The target is an alpha-ribazole phosphatase from Bacteroidota, with the sequence MEIYLIRHTTPDIEKSVCYGQSDISIASTFEYEASIVQEKLKNISFDVVYSSPLSRCIELAKMITSNFYTDNRLKELNFGDWELKSWCDIPLTESQYWMDDFVNASTPNGESYLELQERVIDFYKELIIKPYQTVIIVSHAGVIRALLSFLRGIDLKDSFEIRVDYGEIFSLIH

The starting design is a 72-residue minibinder with the sequence NEMLEEMKEFLKSADAYYVLVTEYQKAKRRIAEEEGLSPEEYRRKLARFRKYMLRVFEKAVEEVEEEEAEAQ

Predicted structure:
């Protein structure tokens, strides 16, 4: 099975704002960014597309195919009470707690990065037993890092060494 | 300011938590390699760095957003 992981395009939000599962709109550059993704995919024949249900992923998936599945396990990290706050406005004691161990610490009413990785691995294990030859997955940076870390044997605490740019495509073979 | 320019470069295509976690982890490793630090001196240096890092991050975001607005 060949898998293509795609990060959504640039969202319409200030760069200082914390967001994960908040449903942020796409930026005005969407059509241009989506055209670059389409060009990269033009010679790829695929059996199925999966997407995060968040609109920034859905809008890109629509540019790839008219028929795709959504899966909640492909959503970005839930930052809980931090969602839509500026990173600079988060209480220092809370931000320090999380930065000291972002793998195992969850934000208030959010999820830990380990919990995110667990749901992404669960999706991946379900996917690879299906009879598809080529799969496209439209998702988020945190999801892509977590899955790539698992597959490459990289400790999750080191997953941020994996750079994931907007509209970037990663290929995997199972 | 090397950290400022590095943050600005990553903010063009990466999300905020990637930048913050990366800089914090680099500082943890750097301070941990200093000889003669007590556990209290280590914690104090790291807390001071975190405050500085957040101020640089705020400036980096401001500069990138201004640069992008002017480039239209």

The target site combines a hydrophobic patch (F79, W87, W98, M99, F102, F160) with a charged region (R7, E76, R145, R163, D165). The binder's second helix lies on the patch, and the loop before it meets the charges. Its third helix runs past target Q96, L92 and C88 to S16 and K15, while its first touches target K15 and R163. All structures and binding outcomes described here come from computation rather than experiment.

## Candidate 1: S13T

S13T leaves the design an equally good binder in prediction. Threonine preserves this loop position's hydroxyl and its hydrogen bonds to target R163 and D165. A backbone hydrogen bond to target R7 and salt bridges elsewhere appear without net benefit, so serine stays.

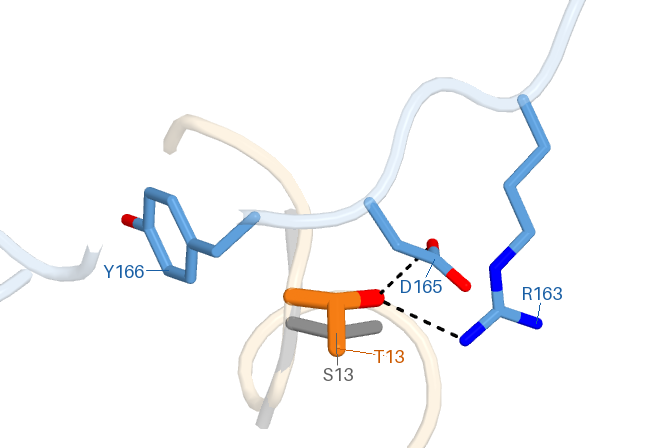
S13T beside target R163, D165 and Y166, with the old side chain gray, the new one orange and target residues blue. These views use one predicted model apiece and draw its polar contacts as dashes; the description keeps to bonds found in a majority of the models.

## Candidate 2: L54V

With L54V, the binder is predicted to bind about as strongly as the running best. Leucine, in the third helix, grazes target C88 and L92, whereas the shorter valine settles against C88 alone. The substitution is not kept.

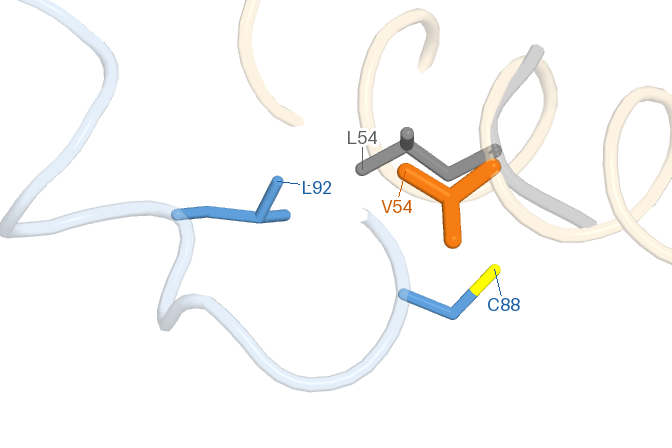
L54V with target C88 and L92.

## Candidate 3: A14L, K28L, R50K, E68P

Together, A14L, K28L, R50K and E68P are highly unfavorable for modelled binding and are discarded. Binder R50 previously hydrogen-bonds to target Q96 and the L92 backbone, and binder E68 pairs with target K15. The variant cannot be placed reliably. Proline may disrupt the third helix, but no single cause is isolated.

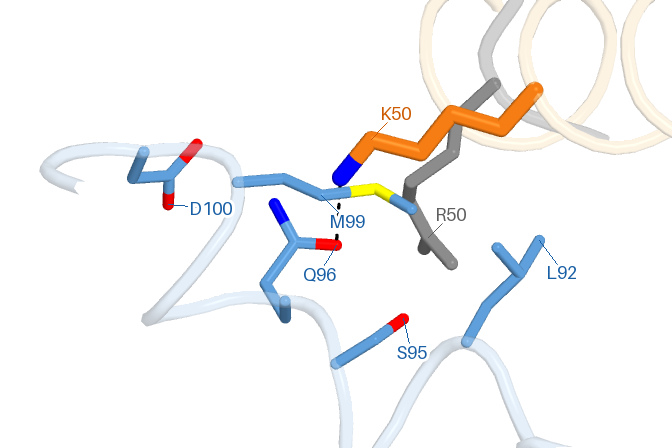
R50K with target L92, S95, Q96, M99 and D100.

## Candidate 4: D15F, Y24R, R50F, E65K

D15F, Y24R, R50F and E65K leave a far weaker predicted binder, and the set is dropped. No dependable bound arrangement emerges. Plausible costs include the salt bridge from binder D15 to target R7 and the packing of binder Y24 against target M99 and D100.

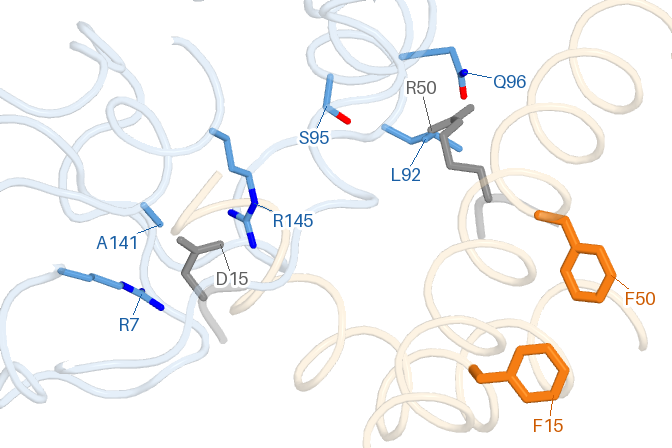
R50F and D15F with target R7, L92, S95, Q96, A141 and R145.

## Candidate 5: F57W

With F57W, the binder is expected to bind more weakly than the running best. The third-helix phenylalanine rests on target S16 and C88, while tryptophan only skims that surface, and binder L11 loses its backbone hydrogen bond to target K15. The larger ring probably fits poorly, and phenylalanine stays.

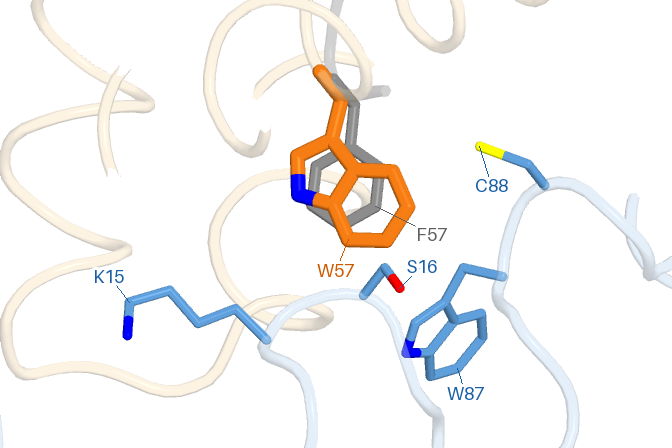
F57W with target K15, S16, W87 and C88.

## Candidate 6: K28Y, F57N, V64I, E65Q

The combination of K28Y, F57N, V64I and E65Q is strongly unfavorable in prediction and is set aside. Its position on the target is uncertain. A small, polar asparagine may fail to replace the phenyl ring against target S16 and C88, although the other substitutions could contribute.

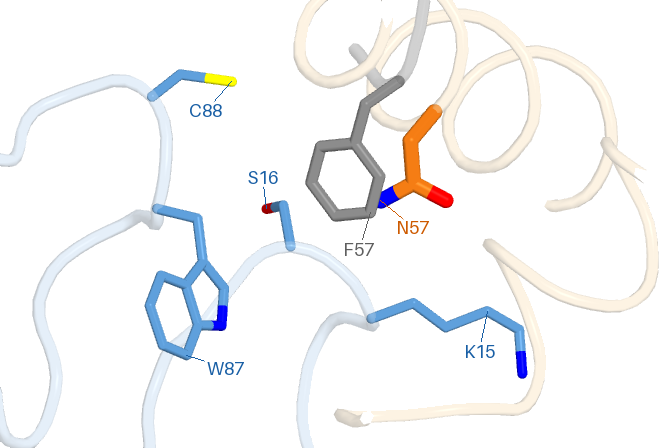
F57N, laid onto the earlier design's pose, with target K15, S16, W87 and C88.

## Candidate 7: E9Q

E9Q leaves predicted binding essentially unchanged. Both glutamate and glutamine at this first-helix position merely brush target R163, suggesting that the charge matters little here. The starting design remains the running best.

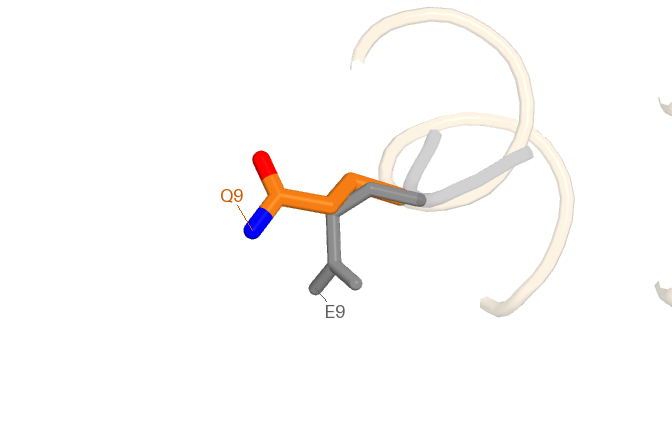
E9Q, with no target residue near enough to be drawn.

## Candidate 8: R50F

With R50F alone, the binder is predicted to bind more strongly than the running best, and the substitution is carried forward. Arginine's hydrogen bonds to target Q96 and the L92 backbone give way to a ring lying across L92, S95, Q96 and M99. Binder Y24 gains a hydrogen bond to target Q96, and binder V21 meets target M99 as binder M53 leaves it. The broader packing apparently helps to outweigh the lost bonds.

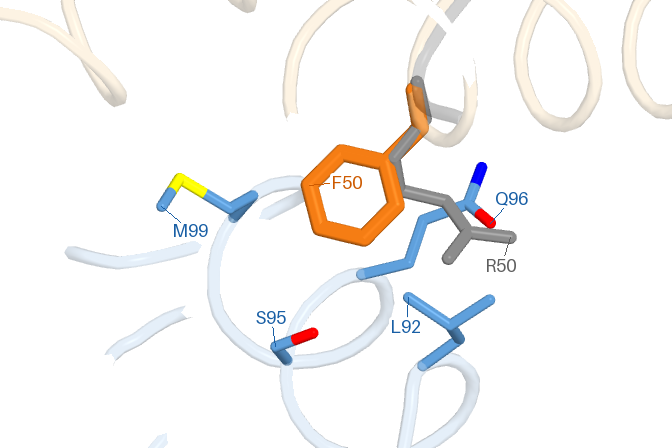
R50F with target L92, S95, Q96 and M99.

## Candidate 9: L11D, F50Y, F57Y, E65W

Jointly, L11D, F50Y, F57Y and E65W are unfavorable for computed binding and are not retained. Binder D11 gives up target K15 for a salt bridge with R163, close to the like-charged D165. Binder Y50 adds a hydrogen bond to target S95, and binder Y57 bonds to the target K15 backbone but loses C88. Binder W65 lacks glutamate's bond to that backbone. The new polar contacts seem insufficient to offset the losses.

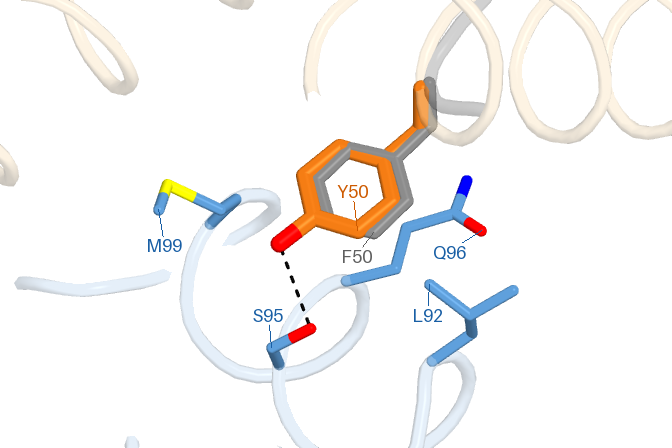
F50Y with target L92, S95, Q96 and M99.

## Candidate 10: L54M

L54M leaves the design a stronger predicted binder and joins R50F in the running best. Where leucine makes only glancing contact, methionine packs against target W87 and L92. Its long, flexible side chain probably reaches surface that the branched leucine and valine cannot.

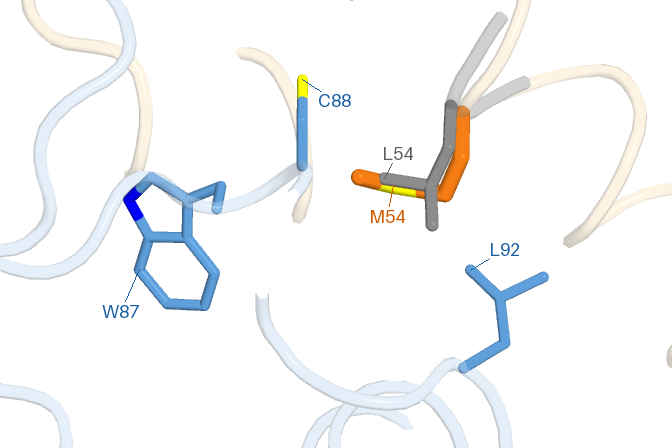
L54M with target W87, C88 and L92.

## Candidate 11: Y18A, Y24F, R29A, E65L

With Y18A, Y24F, R29A and E65L, modelled binding is weaker than for the running best, which stands. In the second helix, A18 loses tyrosine's packing against target R145, F160 and R163. Binder F24 keeps its packing but cannot hydrogen-bond to target Q96 and D100. Either loss could matter, whereas binder positions 29 and 65 have little contact to lose.

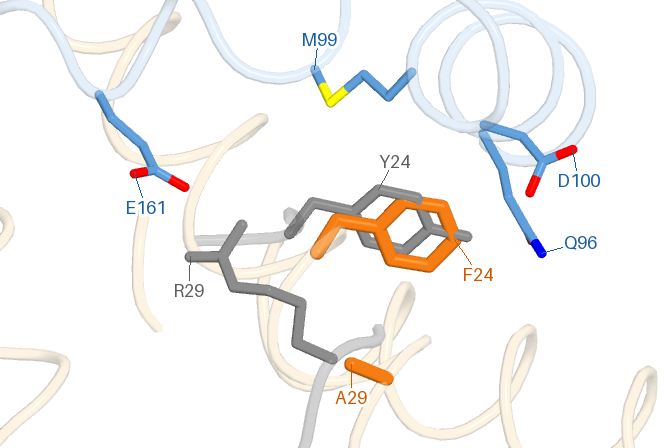
Y24F and R29A with target Q96, M99, D100 and E161.

## Candidate 12: V21I

V21I has no appreciable effect on predicted binding. This second-helix valine already sits against target W98, F102 and F160, and isoleucine extends the contact to M99. The patch appears to tolerate the extra carbon without rewarding it, so valine stays.

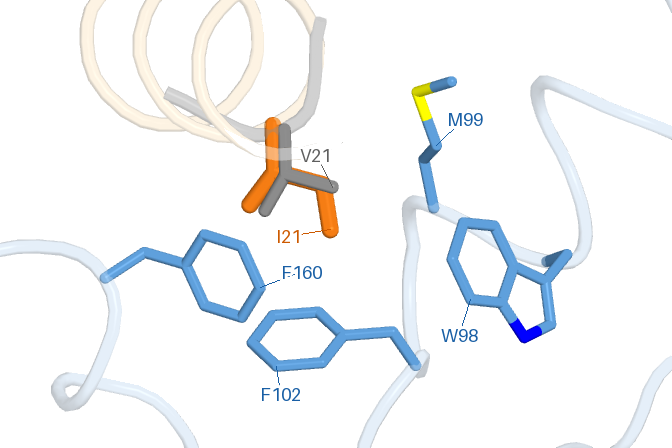
V21I with target W98, M99, F102 and F160.

## Candidate 13: Y24Q

Y24Q leaves a much weaker binder in prediction and is rejected. Glutamine retains a hydrogen bond to target D100 but loses the one to Q96, along with packing against Q96, M99 and D100. A polar tip alone seems unable to replace the phenol ring.

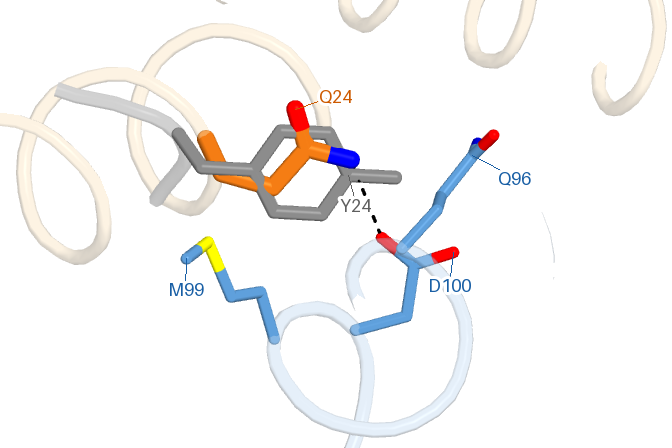
Y24Q with target Q96, M99 and D100.

## Candidate 14: L11Q

With L11Q, the binder is computed to bind more weakly than the running best. The first-helix leucine lies against target K15 and hydrogen-bonds to it through its own backbone, while glutamine hardly engages it. Leucine, which is kept, probably suits the lysine's aliphatic stem better than either glutamine or aspartate does.

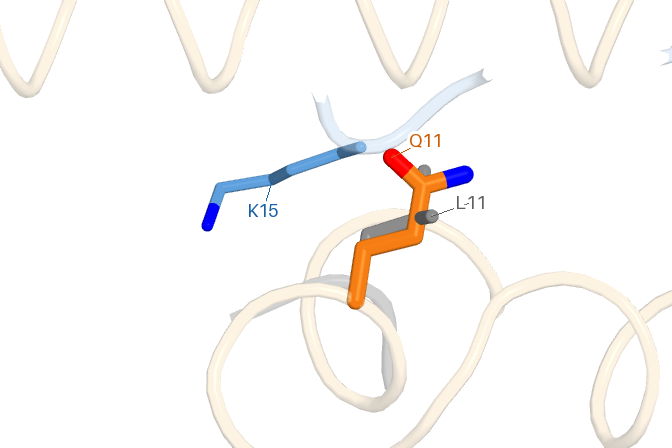
L11Q with target K15.

## Candidate 15: A14Q, R43Q, F50A, E65D

Together, A14Q, R43Q, F50A and E65D are favorable for predicted binding, and all are kept. In the binder's loop, alanine only grazes target Y166, whereas glutamine hydrogen-bonds to R145, D165 and the V164 backbone. Its neighbors also gain hydrogen bonds, S13 to target R7 and D165, and D15 to target Y19. Binder A50 keeps target L92 and Q96 but loses S95 and M99, while binder Q43 and D65 make little or no contact. The loop network is a plausible source of the gain, although no variant isolates it.

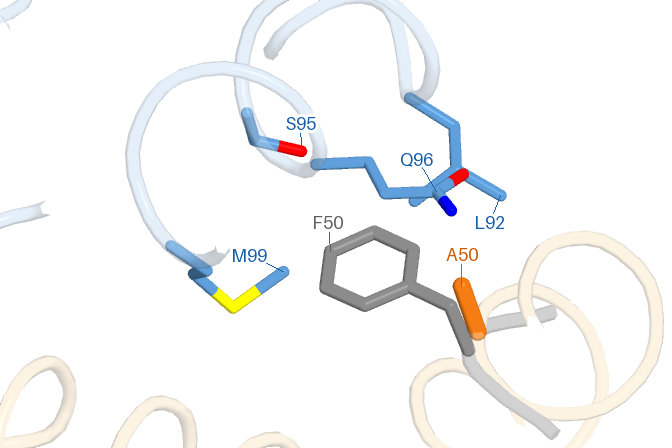
F50A with target L92, S95, Q96 and M99.

## The resulting design

Candidate 15 is the overall best and is predicted to bind far more strongly than the starting design. It carries A14Q, R43Q, R50A, L54M and E65D, giving the sequence NEMLEEMKEFLKSQDAYYVLVTEYQKAKRRIAEEEGLSPEEYQRKLARFAKYMMRVFEKAVEEVDEEEAEAQ

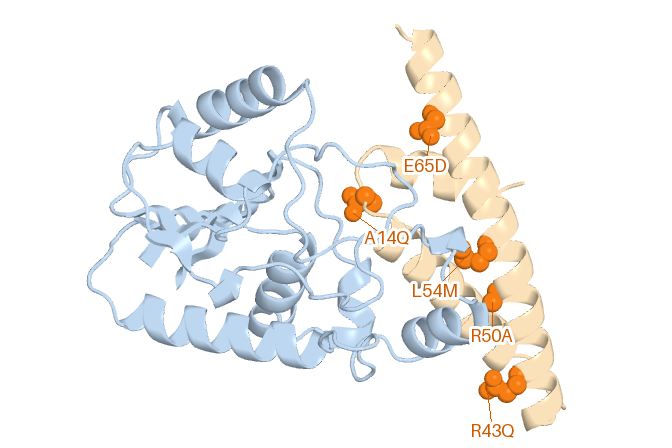
The whole final complex, with the target pale blue, the binder pale orange and side chains that differ from the start as orange spheres.

## What the target wants

The predictions favor tyrosine at binder position 24, combining packing and hydrogen bonds around target Q96, M99 and D100. They also favor methionine at 54 against target W87, phenylalanine at 57 against target S16 and C88, and leucine at 11 against target K15. Binder Y17, Y18, L20 and a valine or isoleucine at 21 cover the hydrophobic patch, although positions 17 and 20 are never varied.

The charged region appears to suit a polar binder loop, with serine or threonine at 13, glutamine at 14 and aspartate at 15. At binder position 50, phenylalanine outperforms arginine, yet the best design carries alanine, so a ring is not essential.

The predictions disfavor glutamine at binder positions 11 and 24 and tryptophan at 57. Substitutions seen only in losing combinations remain unresolved, since R50F belongs to one such set and still improves predicted binding on its own.